Q: The target is an Rrf2 family transcriptional regulator from Chloroflexota.

Target sequence: MKLSTRTRYGTRALLELALHRSETPVFLKDIAREQEISLPYLEHIIAPLIAGGIIRSTKGPRGGISLARKPQDIRLIEITRLLEGSLAPVECIDNPGVCTRSSACVTRDVWTKMKEGMDEVLESTTLQDLVENHRKKSAAEPSMFYI

Starting minibinder: MSPEEEFFEAASRYLDAVFDGGASDEEFDRVSREYYERFERLPEEVIFELVRRFLERREREARQ

Structure prediction before any mutation:
């Protein structure tokens, strides 16, 4: 199971919003520039997050964006579910007849356990946890003073 | 119109206003308020399922 590029950039964009000073708007063009991705691609990533109530757009189409909820209230599982389009890429959930063979059932049990472990991590990790980890790493690595 | 379809229409108008650039400030405020108020009225798990279905429908229509 592999998280998409969309999820990686979406989570980074959310982290940038969480680190931002709350008084000024954050514009999509600035995020796209900092992430080194095209504005249309960023808009593709942001649209699900807006529809899901994680990001709120303020005033007008070129207005800024901000988090709609506090970072401690935003779990990574919500982000991945919105950006991946489907929680279960598993065929056997869609085709129960395939699972009647013993070897198929055994294999599915392993993948189910792996998925459950992944989901547990995503459910227990918040955007605020990422903020705190980012700040801890930045403080421990003063060489981040480069540019 | 079903409650699901009403949610989808509100979501569509909101996203169009966010990305299309044609809405006045008043129209943007209205569509965003109408969409966001639905989040206040519904349980979180219901909203999440509606949003997931909306996004799936939107992607399917874009493939046309």
């Amino acid at each position: 199971m592999k998280l998409s590029t969309r999820t990686r950039y979406g989570t980074r964009a959310l982290l940038e919003l969480a680190l931002h000073r709350s008084e000024t708007p954050v514009f999509l063009k600035d995020i796209a520039r900092e992430q080194e991705i095209s504005l249309p691609y960023l808009e593709h990533i942001i649209a699900p997050l807006i529809a899901g109530g994680i990001i709120r757009s303020t005033k007008g189409p070129r207005g800024g964006i901000s988090l709609a909820r506090k970072p401690q209230d935003i779990r990574l599982i919500e982000i991945t579910r919105l950006l991946e389009g489907s929680l279960a890429p598993v065929e056997c959930i869609d085709n129960p007849g395939v699972c009647t063979r013993s070897s198929a059932c055994v294999t599915r049990d392993v993948w189910t356990k792996m998925k459950e472990g992944m989901d547990e991590v995503l459910e227990s990790t918040t955007l605020q946890d990422l903020v705190e980890n980012h700040r801890k790493k930045s403080a421990a690595e003063p060489s981040m003073f480069y540019i | 119109m079903s409650p699901e379809e009403e949610f989808f229409e509100a979501a569509s108008r909101y996203l169009d206003a966010v990305f299309d650039g044609g809405a006045s400030d008043e129209e943007f405020d209205r569509v965003s308020r109408e969409y966001y108020e639905r989040f206040e009225r519904l349980p979180e798990e219901v909203i999440f399922e509606l949003v997931r279905r909306f996004l799936e429908r939107r992607e399917r229509e874009a493939r046309q």

A: Every structure and outcome here is a computer prediction, with nothing measured in a lab.

Q: If the binder variant with Tyr36Trp, Phe48Gln and Leu55Trp were made, would it lose grip on the target?

A: Yes, its predicted grip loosens. Trp36 adds the target's Gly53 to its Arg56 contact, and Trp55 adds the target's Ala47 to Pro48, but Gln48 loses the target's Arg81 and keeps only Leu82. The added contacts apparently don't pay off. The starting design remains the reference, the best so far, on which each variant is built.

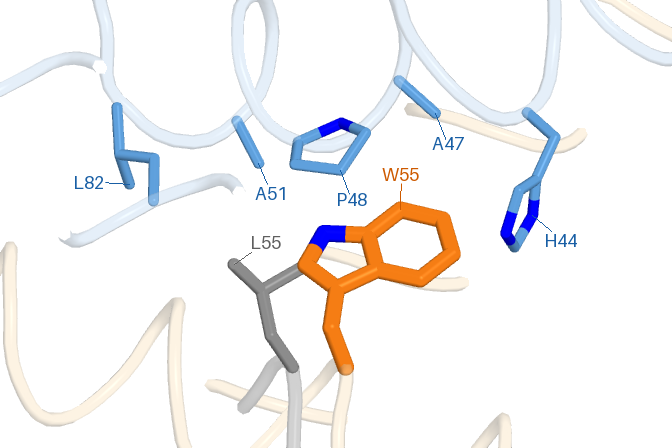
Leu55Trp near the target's Ala47 and Pro48, with the old side chain gray, the new one orange and target residues blue. The close-ups each come from a single predicted structure, whose polar contacts are dashed; the description keeps to bonds found in a majority of the models.

Q: Compare the Val18Tyr, Phe19Ile and Phe28Val variant with the reference: which binds more tightly?

A: The reference, by a wide predicted margin. There, Val18 touches the target's Ser57, Phe19 its Leu28, Glu43 and Ala47, and Phe28 its Ser57 through Gly60. The variant can't be placed reliably, perhaps because it removes two broad rings while crowding position 18.

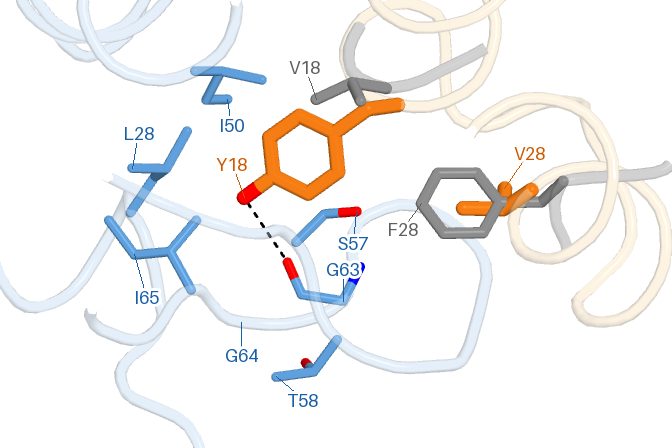
Val18Tyr and Phe28Val with the target's Ile50, Ser57 and Thr58.

Q: Do Phe48Met, Val51Ile and Phe54Tyr together improve binding, or are they a liability?

A: They're a large predicted liability. In the binder's third helix, Met48 loses the target's Arg81, Ile51 trades the target's Gly52 for Pro48, and Tyr54 slips off the target's Ala51. These edits look conservative, but close packing may depend on exact shape.

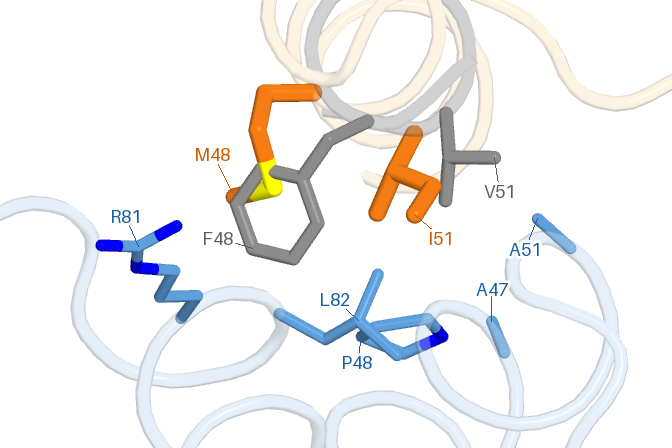
Val51Ile and Phe48Met near the target's Pro48, Ala51 and Leu82, with the old binder overlaid on the new pose.

Q: Before I put Val18Leu, Phe19Leu and Phe28Tyr on the order sheet, does that combination hurt binding?

A: Yes, predicted binding suffers badly, and no dependable arrangement emerges. The original side chains cover the target's Leu28, Glu43, Ala47 and Ser57 through Gly60. Merely staying hydrophobic or aromatic seems insufficient there, though no single edit can be blamed.

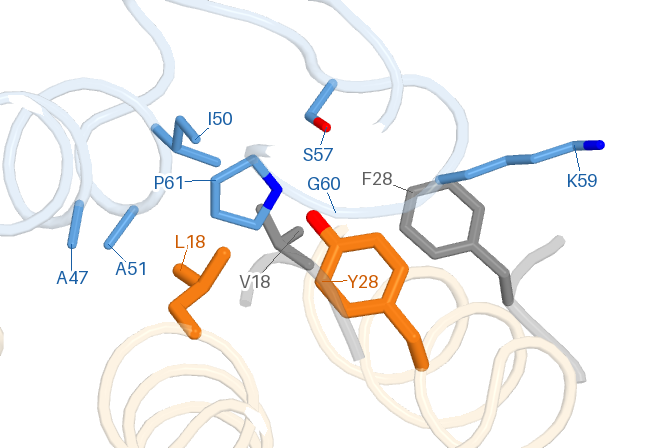
Phe28Tyr and Val18Leu beside the target's Ile50, Ser57 and Lys59.

Q: Describe how the Leu55Ala variant binds compared with the reference.

A: It's predicted to bind more tightly. Leu55, in the third helix, rests on the target's Pro48, which alanine only grazes. The binder's Val51 now leaves the target's Gly52 for Pro48 and Leu82, and its Arg52 reaches the target's Gly85. Removing leucine may let the helix settle more comfortably. This becomes the reference.

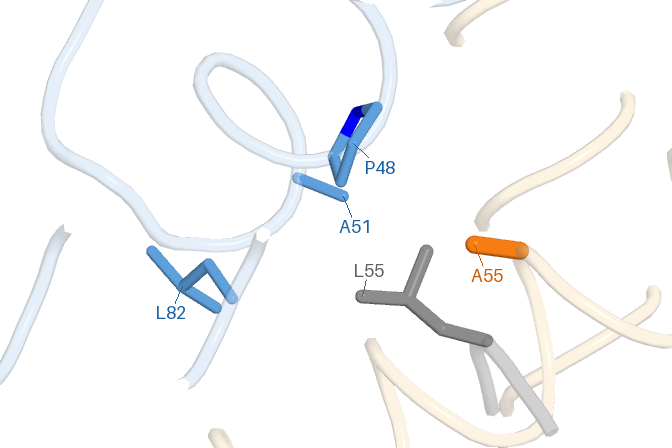
Leu55Ala with the target's Pro48, Ala51 and Leu82.

Q: Would a variant with Leu15Glu, Glu45Leu and Arg52Glu lose grip?

A: Yes, its modelled grip loosens sharply, and its position is uncertain. In the reference, Leu15 lies against the target's Ala47 and Ile50, Glu45 pairs with the target's Arg81, and Arg52 hydrogen-bonds to the target's backbone at Leu82 and Leu83. Putting a charge on a nonpolar patch while removing those polar partners is probably costly.

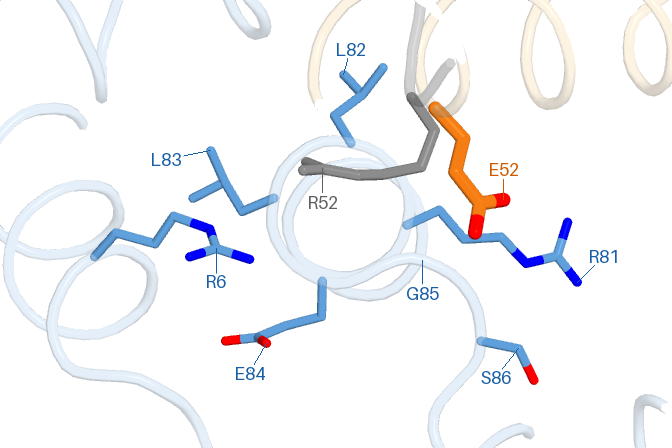
Arg52Glu, overlaid on the earlier pose, near the target's Arg6, Leu82 and Leu83.

Q: Which binds more tightly, the reference or a variant with Glu44Ile, Val51Ile and Glu59Ile?

A: The reference is expected to, by far. Its Glu44 forms a salt bridge with the target's Arg75, and its Glu59 hydrogen-bonds to the target's His44. Isoleucine can do neither, and it may crowd Val51's place against the target's Pro48, Ala51 and Leu82. The variant's own contacts are too uncertain to read.

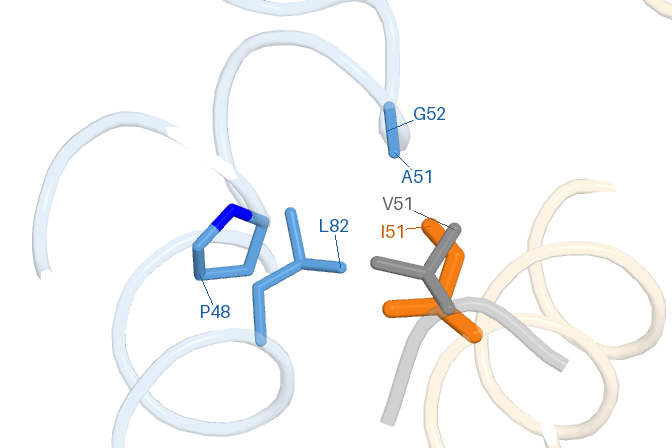
Val51Ile among the target's Pro48, Ala51 and Leu82.

Q: Does Glu45Leu alone improve binding, or is it a liability?

A: It's a predicted liability. Glu45, early in the third helix, forms a salt bridge with the target's Arg81, whereas leucine finds no lasting partner. Since this edit stands alone, it suggests that the charge pair contributes.

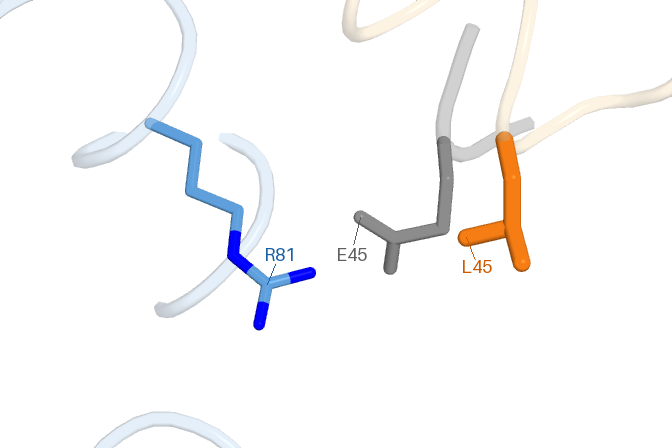
Glu45Leu and the target's Arg81.

Q: Before I order Tyr14Ala, Phe19Glu and Arg52His together, do they hurt binding?

A: Yes, severely in the prediction, with no trustworthy placement. Tyr14 and Phe19, on the first helix, both cover the target's Ile50 in the reference, while Arg52 bonds to the target's backbone. Removing one ring and replacing the other with an acid near the target's Glu43 plausibly spoils that hydrophobic patch.

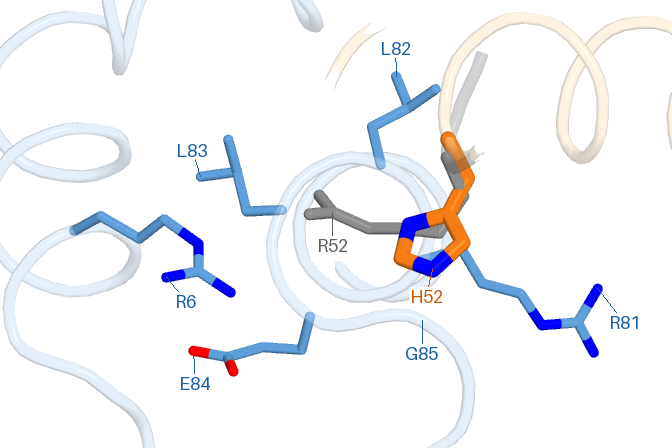
Arg52His, superimposed on the earlier pose, by the target's Leu82, Leu83 and Gly85.

Q: How does the Glu44Leu, Ile47Trp and Glu59Asp variant bind compared with the reference?

A: About equally, by prediction. Where Ile47 only brushes the target's Gly52, Trp47 covers its Ala51 through Gly53 and bonds to the Ala51 backbone. Asp59 keeps the bond to the target's His44 and adds a salt bridge to its Arg6. However, Leu44 gives up the target's Arg75, Phe39 loses the target's Gly52 and Gly53, and Phe48 loses the target's Arg81. Gains and losses seem to cancel, and the reference stays.

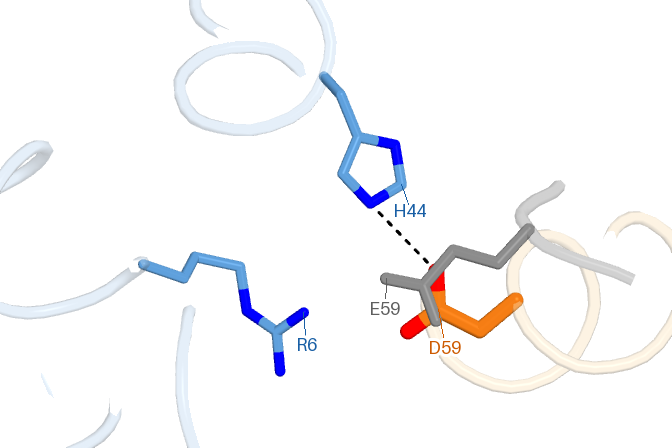
Glu59Asp with the target's Arg6 and His44.

Q: If the Leu15Ala, Tyr35Lys and Glu45His variant were made, would it lose grip?

A: Yes, its computed grip loosens greatly, leaving no clear binding mode. The edits trim Leu15 where it meets the target's Ala47 and Ile50, replace a ring on the target's Ala51 with a charge, and remove the acid facing its Arg81. Each could contribute.

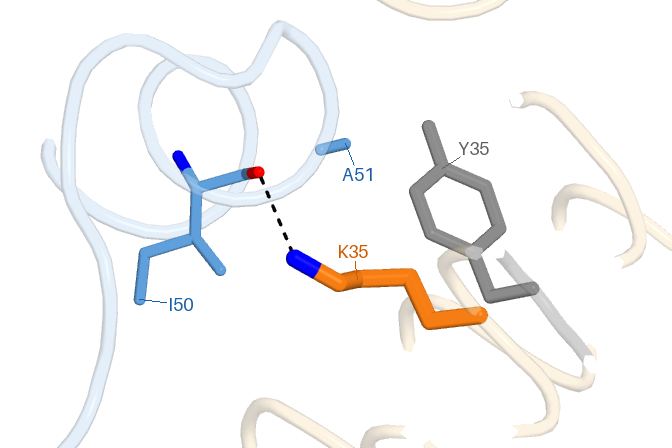
Tyr35Lys beside the target's Ile50 and Ala51.

Q: Compare the Phe28Trp, Tyr35Ile and Arg52Lys variant with the reference: which holds more tightly?

A: The prediction strongly favors the reference. There, Phe28 lies on the target's Ser57 and Lys59, while Tyr35 and Arg52 bond to the target's backbone. A larger ring at 28 or the missing ring at 35 might fit poorly, but without a credible placement the cause stays open.

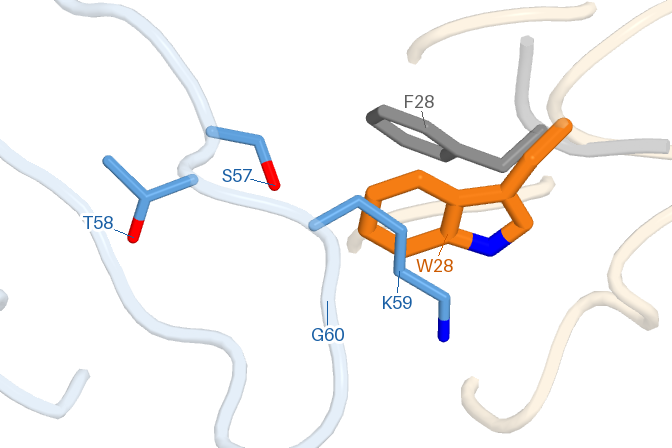
Phe28Trp, overlaid on the earlier pose, along the target's Ser57 through Gly60.

Q: Do Ser32Arg, Tyr35Phe and Ala55Met improve binding, or are they a liability?

A: They improve predicted binding. On the second helix, Ser32 has no stable contact, but Arg32 hydrogen-bonds to the target's Ser57 backbone, despite the like charge of the target's Arg56 nearby. Phe35 stays on the target's Ala51 without tyrosine's hydrogen bond. Met55 reaches the target's Ala47 and Pro48, where a flexible, unbranched chain may fit well. The binder's Tyr14 also gains a bond to the target's Ser57 backbone and its Phe54 meets the target's Ala51, while Arg52 leaves the target's Gly85. No edit can be credited alone, and all three enter the reference.

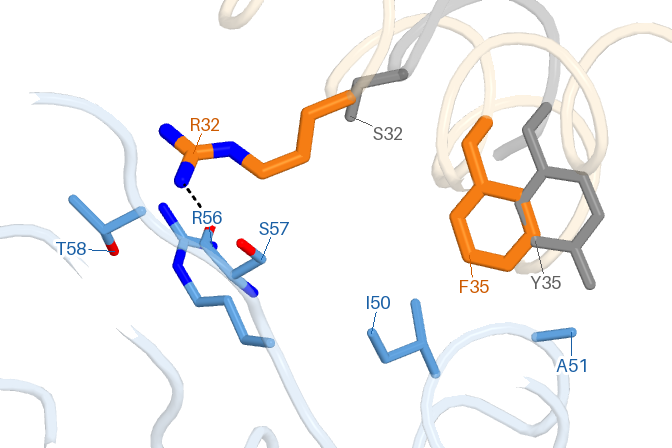
Tyr35Phe and Ser32Arg with the target's Ala51, Arg56 and Ser57.

Q: Before Phe48Tyr goes on the order sheet, does it hurt binding?

A: No, it's predicted to be essentially neutral. Either ring sits against the target's Glu78, Arg81 and Leu82, so the hydroxyl seems to add little. The reference keeps phenylalanine.

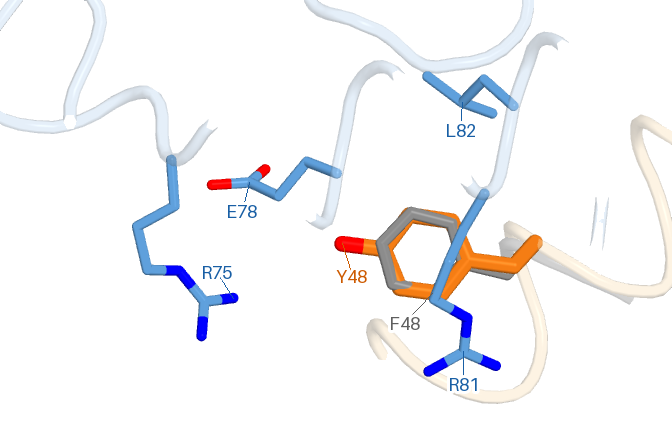
Phe48Tyr near the target's Glu78, Arg81 and Leu82.

Q: Describe how the Phe7Ile, Phe19Ile and Met55Phe variant binds relative to the reference.

A: It's expected to bind far more weakly, with no settled position. In the reference, Phe7 just skims the target's Ala51, Phe19 spans its Leu28, Glu43 and Ala47, and Met55 covers its Ala47 and Pro48. Every variant replacing Phe19 fares much worse, which suggests the ring matters, though other edits always accompany its loss.

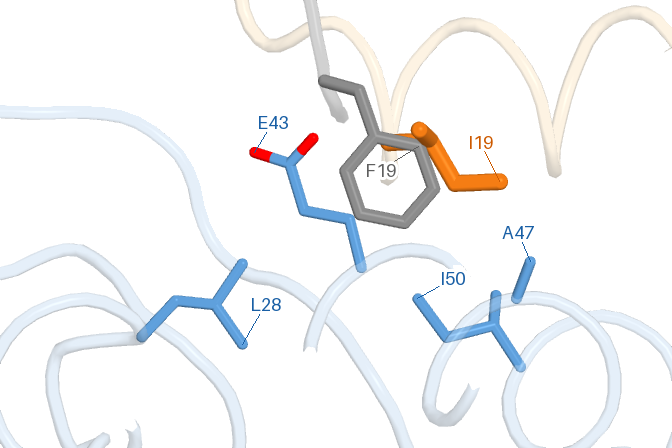
Phe19Ile, superimposed on the earlier pose, with the target's Leu28, Glu43 and Ala47.

Q: Would the Arg52Gln variant lose grip on the target?

A: No, its predicted grip stays about the same. Arg52 has no persistent contact in this reference. Gln52 bonds to the target's backbone at Arg81 and Leu82 and touches its Gly85, so the contacts don't explain the lack of gain. The edit isn't kept.

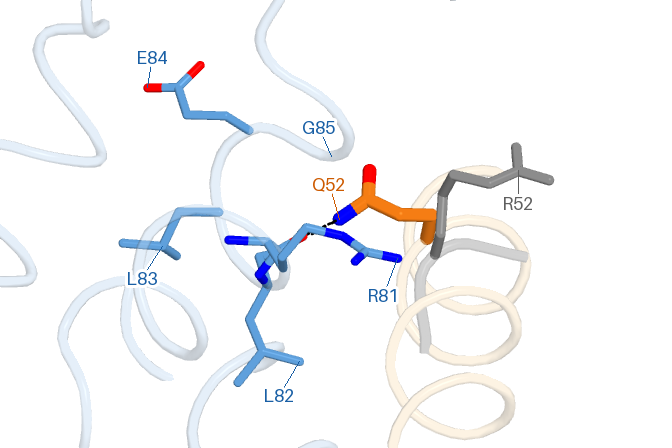
Arg52Gln by the target's Arg81, Leu82 and Gly85.

Q: Between the reference and the Phe7Val, Phe48Leu and Glu59Ala variant, which binds more tightly?

A: The reference, by a large computed margin. Val7 loses a faint touch on the target's Ala51, Leu48 keeps the target's Arg81 and Leu82 but not Glu78, and Ala59 falls short of the target's His44. The binder's Glu45 salt bridge and Phe54 packing also vanish, suggesting that the whole third helix sits less snugly.

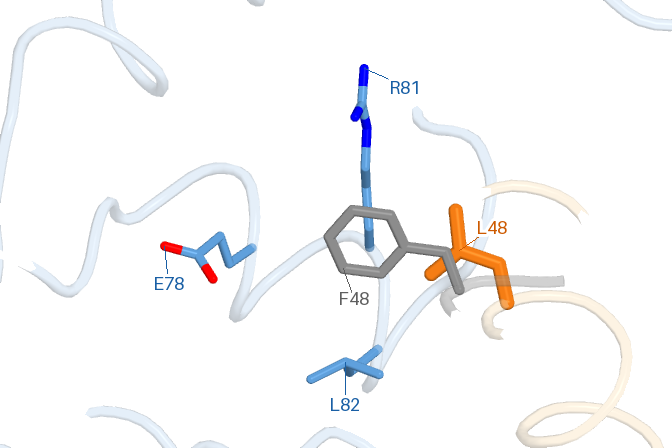
Phe48Leu with the target's Glu78, Arg81 and Leu82.

Q: Is combining Tyr14Leu, Phe35Glu and Glu59Asp an improvement or a liability?

A: It's a major predicted liability, with no reliable fit. In the reference, Tyr14 engages the target's Ile50 and Ser57, Phe35 its Ala51, and Glu59 its His44. Since Asp59 also appears in a neutral variant, the lost rings and the charge against a nonpolar surface are likelier causes.

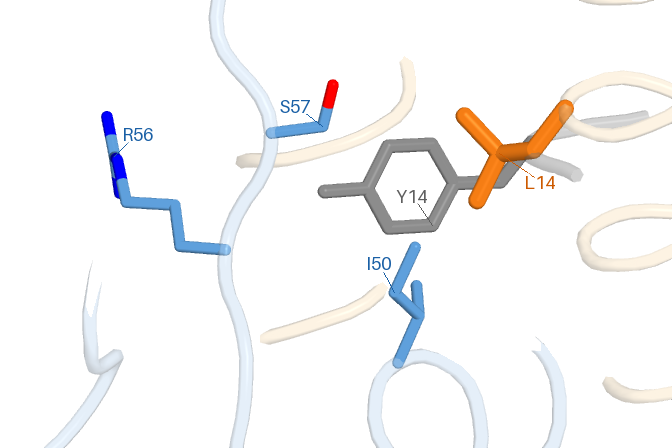
Tyr14Leu, overlaid on the earlier pose, near the target's Ile50 and Ser57.

Q: Before I order Asp20Glu, does it hurt binding?

A: No, the prediction is essentially unchanged. Asp20, on the first helix, has no regular partner, and the longer glutamate only brushes the target's Pro61, while the binder's Phe54 comes off the target's Ala51. Position 20 looks peripheral, and the reference stands.

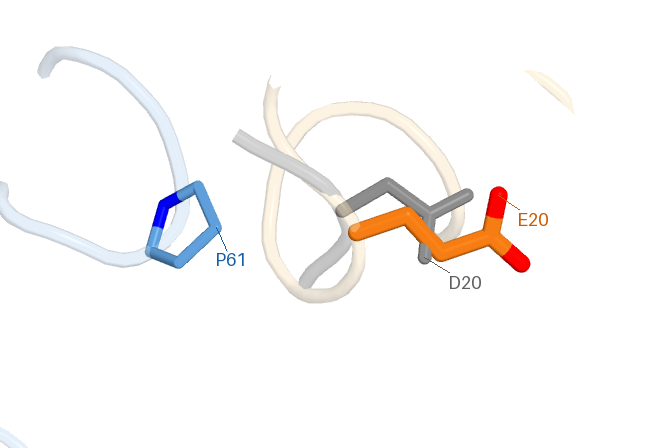
Asp20Glu and the target's Pro61.

Q: Which design is best overall?

A: The one carrying Ser32Arg, Tyr35Phe and Leu55Met relative to the start. It's predicted to bind far better than the starting design, with a confidently modelled interface.

Final sequence: MSPEEEFFEAASRYLDAVFDGGASDEEFDRVRREFYERFERLPEEVIFELVRRFMERREREARQ

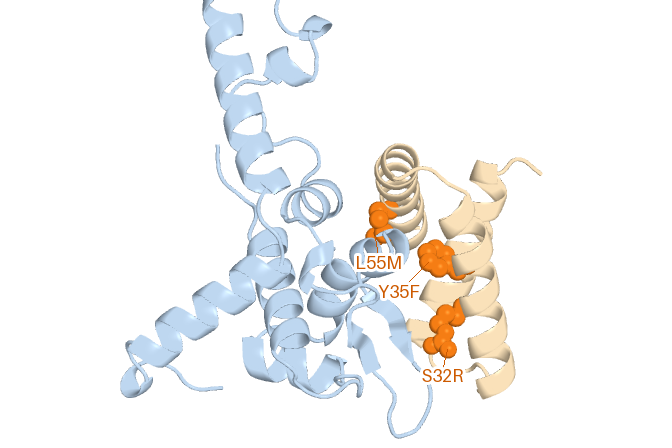
The final complex, with the target pale blue, the binder pale orange and side chains that differ from the start as orange spheres.

Q: What does this target want from a binder?

A: The predictions favor closely fitted nonpolar side chains over the target's helical patch of Ala47, Pro48, Ile50 and Ala51. The binder supplies aromatic rings at 14, 19, 35 and 54, along with Leu15, Val18 and Val51. At 55, alanine beats leucine, and methionine belongs to the best combination.

Around that patch, they favor Phe28 along the target's Ser57 to Lys59, with Tyr14 and Arg32 hydrogen-bonding to the target's Ser57 backbone. Binder position 48 takes phenylalanine or tyrosine against the target's Glu78, Arg81 and Leu82. An acid at 45, facing the target's Arg81, is the best-supported charge, while 20 and 52 tolerate glutamate and glutamine respectively.

The predictions disfavor charges at binder positions 15, 19 and 35, lost rings at 14, 19 and 48, replacements for Phe28, isoleucine at 51 and bulky aromatics at 55. Those warnings all come from combined edits, so each is less certain individually.